Student: The target is a DUF982 domain-containing protein from Mesorhizobium: MEGDAFRQPVFVGENGYIQKIDCVMDAIEFLEEWPVEKRGLLHAAACEACYSAYDGRKPVEAAHKAFTTWARKIGVIEDVPTAPPWMTGPKISNADLL

The starting antibody Fv, numbered sequentially along each chain, is: VH: QVQLVQSGAEVKKPGASVKVSCKAFGYTFTFAYIHWVRQAPGQGLEWVGWIDADSGETNYAQKFQGRVTMTRDTSISTAYMELSRLRSDDTAVYYCARALKDDRLRPIWGQGTMVTVSS VL: DIQMTQSPSSVSASVGDRVTIACRASESVQADLNWYQQRPGKAPQLLIYAATDLESGVPSRFSGSGSGTDFTLTINSLQPEDFATYYCQQLNFQGSTFGGGTKLEIK

A model of the two together, with the target as the first chain:
Amino acid sequence: MEGDAFRQPVFVGENGYIQKIDCVMDAIEFLEEWPVEKRGLLHAAACEACYSAYDGRKPVEAAHKAFTTWARKIGVIEDVPTAPPWMTGPKISNADLL
Amino acid sequence: QVQLVQSGAEVKKPGASVKVSCKAFGYTFTFAYIHWVRQAPGQGLEWVGWIDADSGETNYAQKFQGRVTMTRDTSISTAYMELSRLRSDDTAVYYCARALKDDRLRPIWGQGTMVTVSS
Amino acid sequence: DIQMTQSPSSVSASVGDRVTIACRASESVQADLNWYQQRPGKAPQLLIYAATDLESGVPSRFSGSGSGTDFTLTINSLQPEDFATYYCQQLNFQGSTFGGGTKLEIK
């Protein structure tokens, strides 16, 4: 947890699925899977911050910030709302209502 | 505090060389690229090149290939830009700018160094 | 080399006006684009980084938009201190290219 875990997970959309990024290694794997031809300076900065955090040279919070900045700019961030406290059970979909 | 302090103004004759220094404070020097940008009087901003402060690797704008040399001395956290075979149209303010490898789009700029080339 | 075309080269406007400045890159730069303000005799100051993000201390009347090849700086409700020259800057692994600049003058 305190090693490479993020204080707040980052949710990203990929191939129609939402992926939870909740540690530095998750972020590194997502960054390294990103197509080479789509990599820019924000991707490189996120990689540098994440590698530095993984190696213990810089804080995990810096990696979280750099990864989130990159993911938001390229449009993969999913702003998943947390359920209000009173909605702790299974969600009812529109299909169920019909 | 992060700061880049550049060397003082220079007056040179055509055909000479100039070497501008850029001393870094308040961050780990080897974690950044140092960019050099110039601006001729009344003109726009023109990128000259960068140096990786860690490896010493450089990349120069094609216009300056063969005339510019960028170096650094990591022991004193200082980057240098040398421009040779000066012409009057090299008269400009020369800026250094630091870009951290983990924050590359938010550079910090030095104060600029005026280089005047006149006969 | 990526080419940056900035337009207009100059604009006259009044205090309170809304001004829009455009930059076009010759190929996609994703969001690796900055905007600078430069007052006469001063070093450039970063306004917008990563196409849309406001630098610390920059008034909210400044905004950036776009990605890929087409980018816009907008100044809402122009103030007297906004009369300056504005530059876009593209950055990549090879280096950087600036737009030609836009001089914003008082009408």

Tutor: Every structure and binding outcome here is a computational prediction, not a measurement.

Student: What does VL A31Y do?

Tutor: It is predicted to boost binding and becomes the baseline. In CDR-L1, alanine and tyrosine both rest against target Lys73, but the ring plausibly covers more of the lysine's hydrocarbon stem. Neighboring VL Gln30 also gains contact with target Lys38.

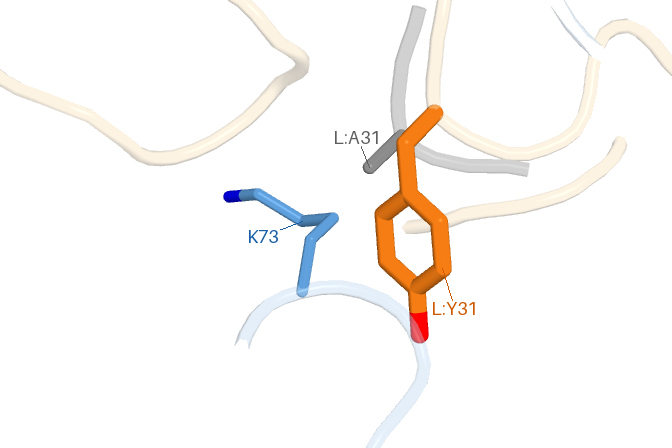
VL A31Y beside target Lys73, with the old side chain gray, the new one orange and the target blue. Dashes in these pictures mark polar contacts in a single prediction; a bond that most other predictions lack is treated as absent in the text.

Student: And VL D32L, next door?

Tutor: That is predicted to be strongly deleterious. VL Asp32 lies against target Gly40 and Leu41 and hydrogen-bonds to the Leu41 backbone. Leucine's side chain cannot make that bond, which may be why the design has no reliable docking position.

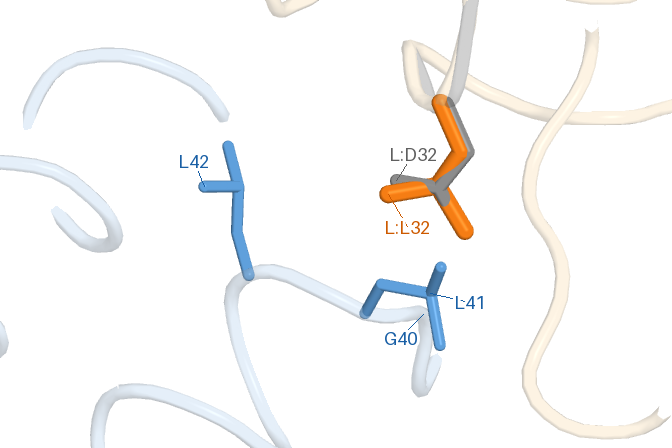
VL D32L overlaid on the baseline pose, with target Gly40, Leu41 and Leu42.

Student: What about VH D102G in CDR-H3?

Tutor: It comes out far behind in the prediction. VH Asp102 sits against target Glu48 and Ala49 and forms a salt bridge with Lys58. Glycine, lacking a side chain, only grazes target Ala45 and Glu48, so both packing and charge pairing are lost.

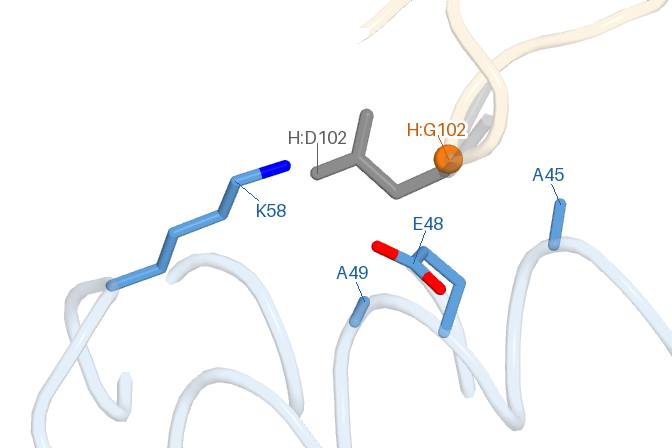
VH D102G with target Ala45, Glu48, Ala49 and Lys58.

Student: Suppose VH F31D comes with VL Q30L and F93L.

Tutor: This design is predicted to bind more tightly, and all three mutations enter the baseline. In CDR-H1, VH Asp31 replaces phenylalanine's packing against target Lys58 with a salt bridge, while VH Asp102 loses its bridge to that lysine. VL Leu30 still meets target Lys38. In CDR-L3, VL Leu93 keeps target Leu41 but gives up Gly40 and Ala44, and VH Arg104 gains contact with target Leu41 and Ala44. No single mutation can take the credit.

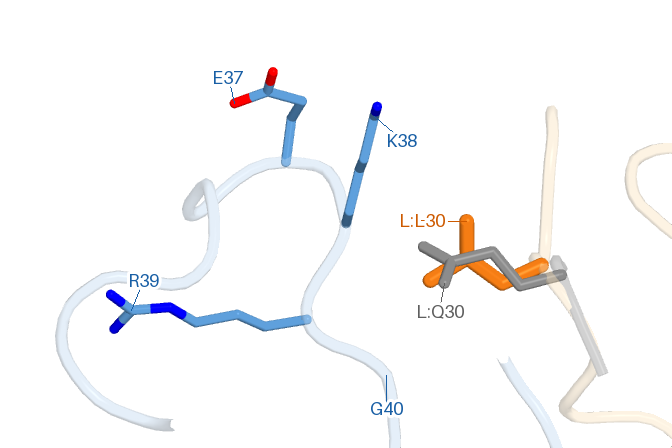
VL Q30L with target Glu37, Lys38, Arg39 and Gly40.

Student: How does VH L105R fare with VL Y31D and L93V?

Tutor: The combination is predicted to destabilize the complex severely, and no dependable pose emerges. In the baseline, both leucines touch target Leu41, VH Leu105 also reaches target Leu42, and VL Tyr31 leans on target Lys73. A charge beside the target's leucines could be costly, as could shrinking the other two side chains.

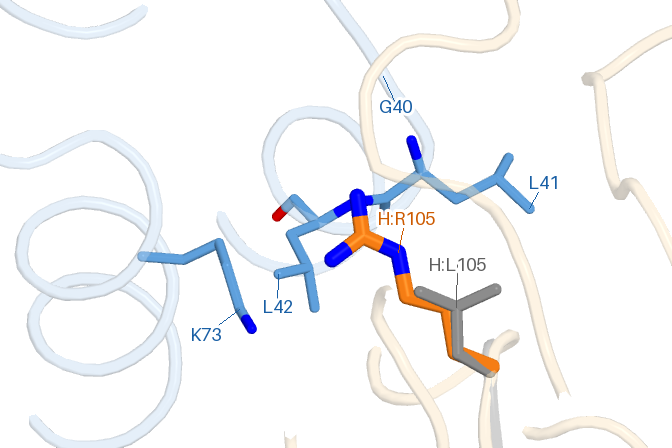
VH L105R overlaid on the baseline pose, with target Gly40, Leu41, Leu42 and Lys73.

Student: What happens with VL T52D?

Tutor: It is predicted to be neutral, so the baseline keeps threonine. This CDR-L2 position trades a hydrogen bond to target Lys73 for a salt bridge. VL Asp53 already pairs with that lysine, so another negative charge may add little.

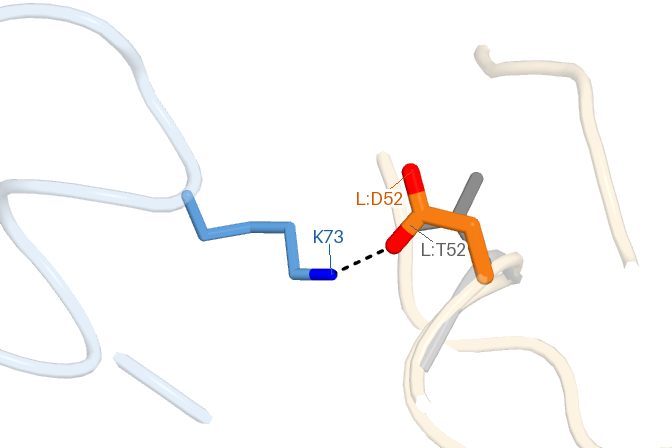
VL T52D with target Lys73.

Student: And VH D102G on the present baseline?

Tutor: Again it is predicted to diminish binding sharply. Packing against target Glu48 and Ala49 gives way to glancing contacts with Ala45, Glu48 and Ala66. This time VH Asp102 has no salt bridge to lose, suggesting that its fit against the helix matters, or that glycine loosens the loop.

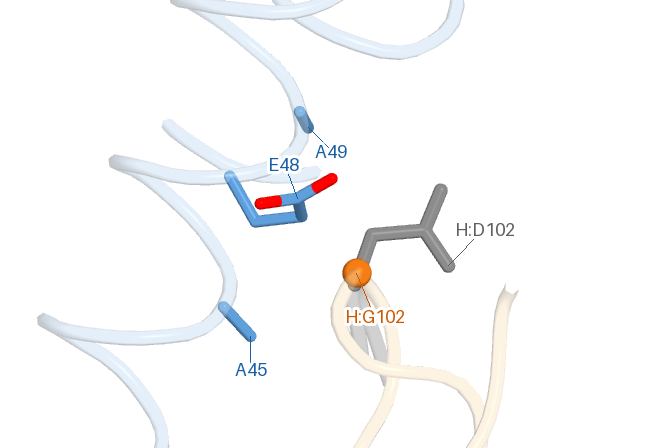
VH D102G with target Ala45, Glu48 and Ala49.

Student: What about VH R104Y with VL L30W and N92W?

Tutor: The design is predicted to bind much more weakly. VH Tyr104 keeps arginine's contacts with target Leu41 and Ala44, and VL Trp92 only skims Leu41, as asparagine does. VL Trp30 loses leucine's snug fit on target Lys38, merely brushing it and Ile74, while VH Asp102 regains its bridge to target Lys58. These contacts do not readily explain so large a drop.

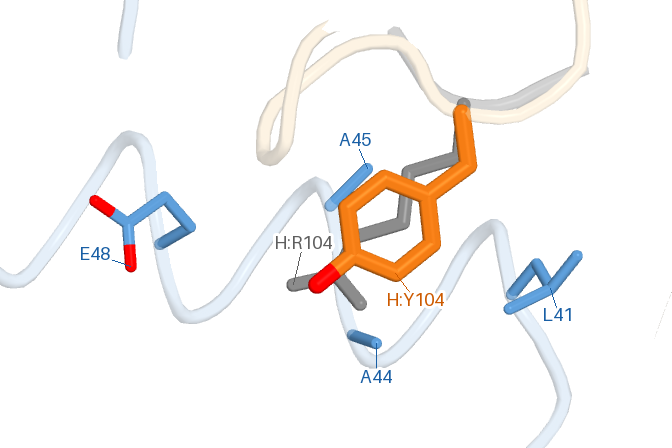
VH R104Y with target Leu41, Ala44, Ala45 and Glu48.

Student: How do VH D102N and R104K do alongside VL Y31V?

Tutor: They come out far behind in the prediction, and the antibody cannot be placed with confidence. The original residues contact target Glu48 and Ala49, Leu41 and Ala44, and Lys73, respectively. Two mutations look conservative, but with three patches altered together, the cause is unresolved.

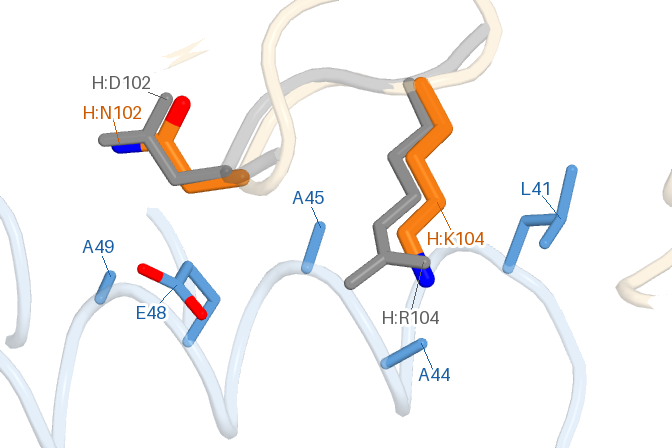
VH R104K and D102N overlaid on the baseline pose, with target Leu41, Ala44, Ala45, Glu48 and Ala49.

Student: And VH D103V with VL T52W?

Tutor: The pair is predicted to be highly deleterious, with no trustworthy pose. In the baseline, VH Asp103 hardly reaches target Ala45, while VL Thr52 hydrogen-bonds to target Lys73. Tryptophan might crowd that lysine, or valine might reshape CDR-H3.

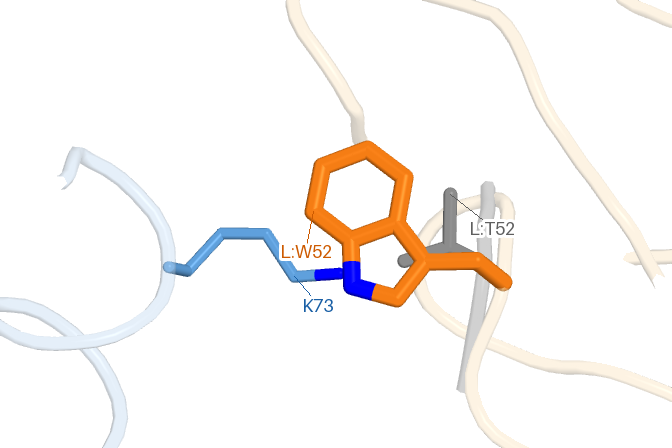
VL T52W overlaid on the baseline pose, with target Lys73.

Student: What follows from VH D102Y and R104V plus VL L93A?

Tutor: They are predicted to diminish binding. VH Tyr102 leaves target Glu48 and Ala49 for Lys65 and Ala66, with a backbone hydrogen bond to Thr69. VH Val104 meets target Leu41 and Ala45, but VL Ala93 scarcely reaches Leu41. VH Lys101 loses target Glu48, and VH Leu105 loses target Leu41. New packing of VL Leu30 on target Arg39 and VL Ala50 on target Lys73 apparently fails to compensate.

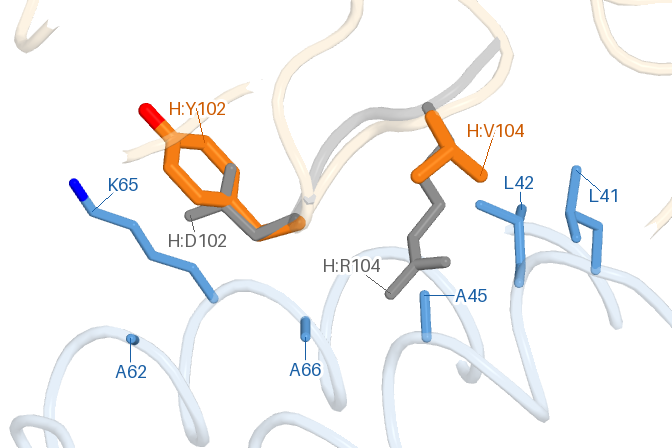
VH D102Y and R104V, with the old binder overlaid on the new pose, near target Leu41, Ala45, Lys65 and Ala66.

Student: What if VH takes K101W, D102Y and D103Y?

Tutor: That is predicted to destabilize the complex greatly, despite new contacts. VH Trp101 keeps target Glu48 and adds Ala49, Lys58 and Ala62. VH Tyr102 shifts to target Lys65 and Ala66, and VH Tyr103 reaches target Leu42 and Thr69. VH Arg104 exchanges target Ala44 for a salt bridge with Glu48, while VL Leu30 and Tyr31 gain target Arg39 and Ile74, respectively. The contacts offer no clear explanation, though three consecutive aromatics may strain the loop.

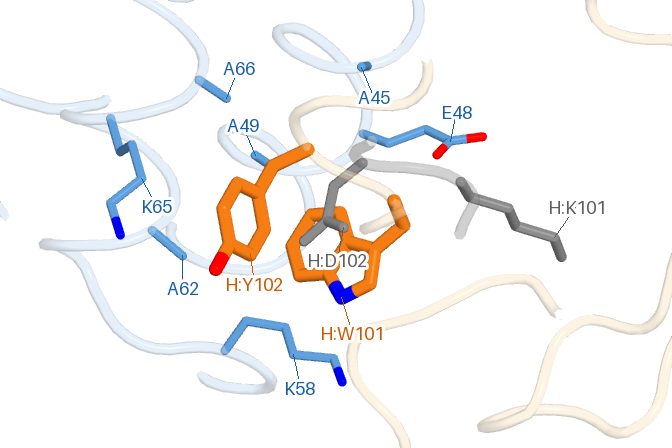
VH K101W and D102Y with target Glu48, Ala49, Lys58, Ala62, Lys65 and Ala66.

Student: How about VH D31Q and D102V with VL T52W?

Tutor: This design is predicted to bind far more weakly, and its placement is uncertain. It removes the charge facing target Lys58, the aspartate against target Glu48 and Ala49, and the threonine bonded to target Lys73. Any of these could contribute.

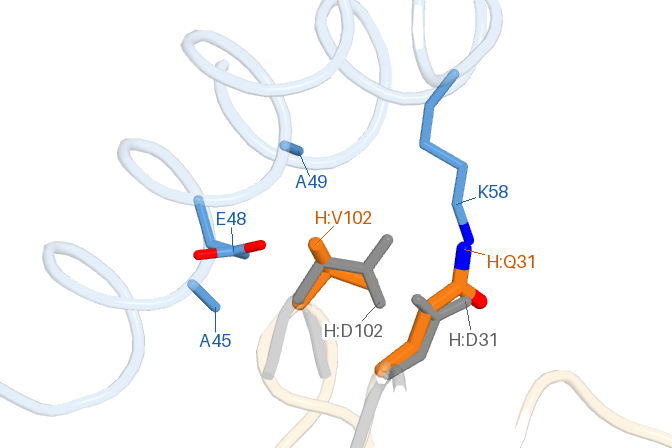
VH D102V and D31Q overlaid on the baseline pose, with target Ala45, Glu48, Ala49 and Lys58.

Student: And VH R104L with VL T52Q?

Tutor: Together they are predicted to be beneficial, and both join the baseline. VH Leu104 loses arginine's contact with target Ala44 but keeps Leu41, and VL Gln52 preserves the hydrogen bond to target Lys73. An uncharged leucine may suit that nonpolar patch better, or glutamine may bond with better geometry, but neither mutation appears alone.

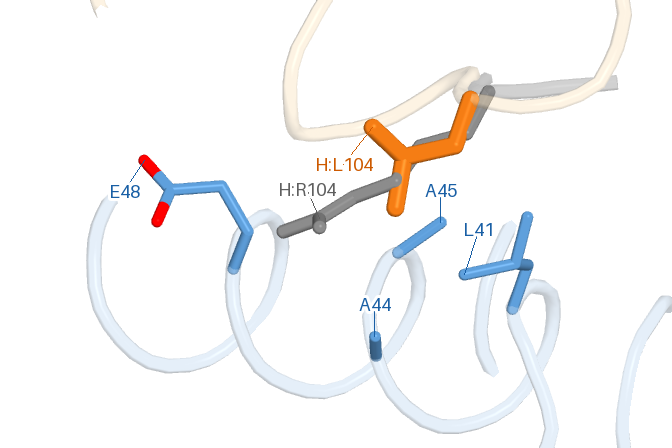
VH R104L with target Leu41, Ala44, Ala45 and Glu48.

Student: What do VL L30E, D32M and D53E do?

Tutor: They come out far behind in the prediction, without a credible pose. In the baseline, these positions pack against target Lys38, bond to the target's Leu41 backbone and pair with target Lys73, respectively. Methionine, like leucine earlier, lacks the carboxylate of VL Asp32, a plausible cause, although the glutamates may contribute.

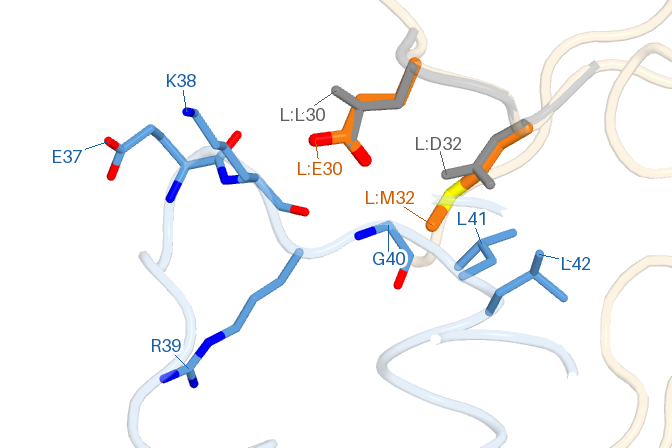
VL D32M and L30E overlaid on the baseline pose, with target Glu37 through Leu42.

Student: Which design is best overall?

Tutor: The one carrying VH F31D and R104L with VL Q30L, A31Y, T52Q and F93L. It is predicted to bind far more tightly than the start, with a confidently modelled interface: VH: QVQLVQSGAEVKKPGASVKVSCKAFGYTFTDAYIHWVRQAPGQGLEWVGWIDADSGETNYAQKFQGRVTMTRDTSISTAYMELSRLRSDDTAVYYCARALKDDLLRPIWGQGTMVTVSS VL: DIQMTQSPSSVSASVGDRVTIACRASESVLYDLNWYQQRPGKAPQLLIYAAQDLESGVPSRFSGSGSGTDFTLTINSLQPEDFATYYCQQLNLQGSTFGGGTKLEIK

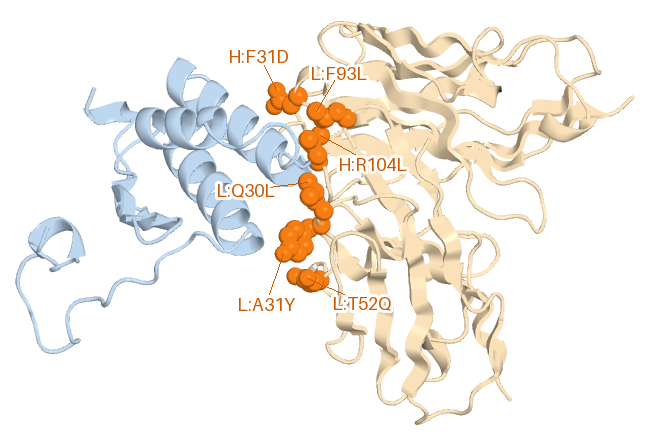
The final complex, with the target pale blue, the binder pale orange and side chains that differ from the start as orange spheres.

Student: So what does this target want from a binder?

Tutor: The predictions favor nonpolar side chains around target Leu41, supplied by VH Leu104, VH Leu105 and VL Leu93, with VL Asp32 bonding to its backbone and VL Leu30 against nearby target Lys38.

At target Lys73, they favor the ring of VL Tyr31 together with polar partners: the VL Ala50 backbone, a hydrogen-bonding side chain at VL 52 and the charge of VL Asp53. Another acid at VL 52 brings no predicted gain. Elsewhere, VH Asp31 pairs with target Lys58, VH Lys101 rests on target Glu48, and VH Asp102 fits against target Glu48 and Ala49.

The predictions argue most directly against replacing VL Asp32 or VH Asp102, since every design that does so falls behind. More tentatively, because these mutations come in groups, they disfavor arginine at VH 105, tryptophan at VL 30 or 52, and a run of aromatics in CDR-H3.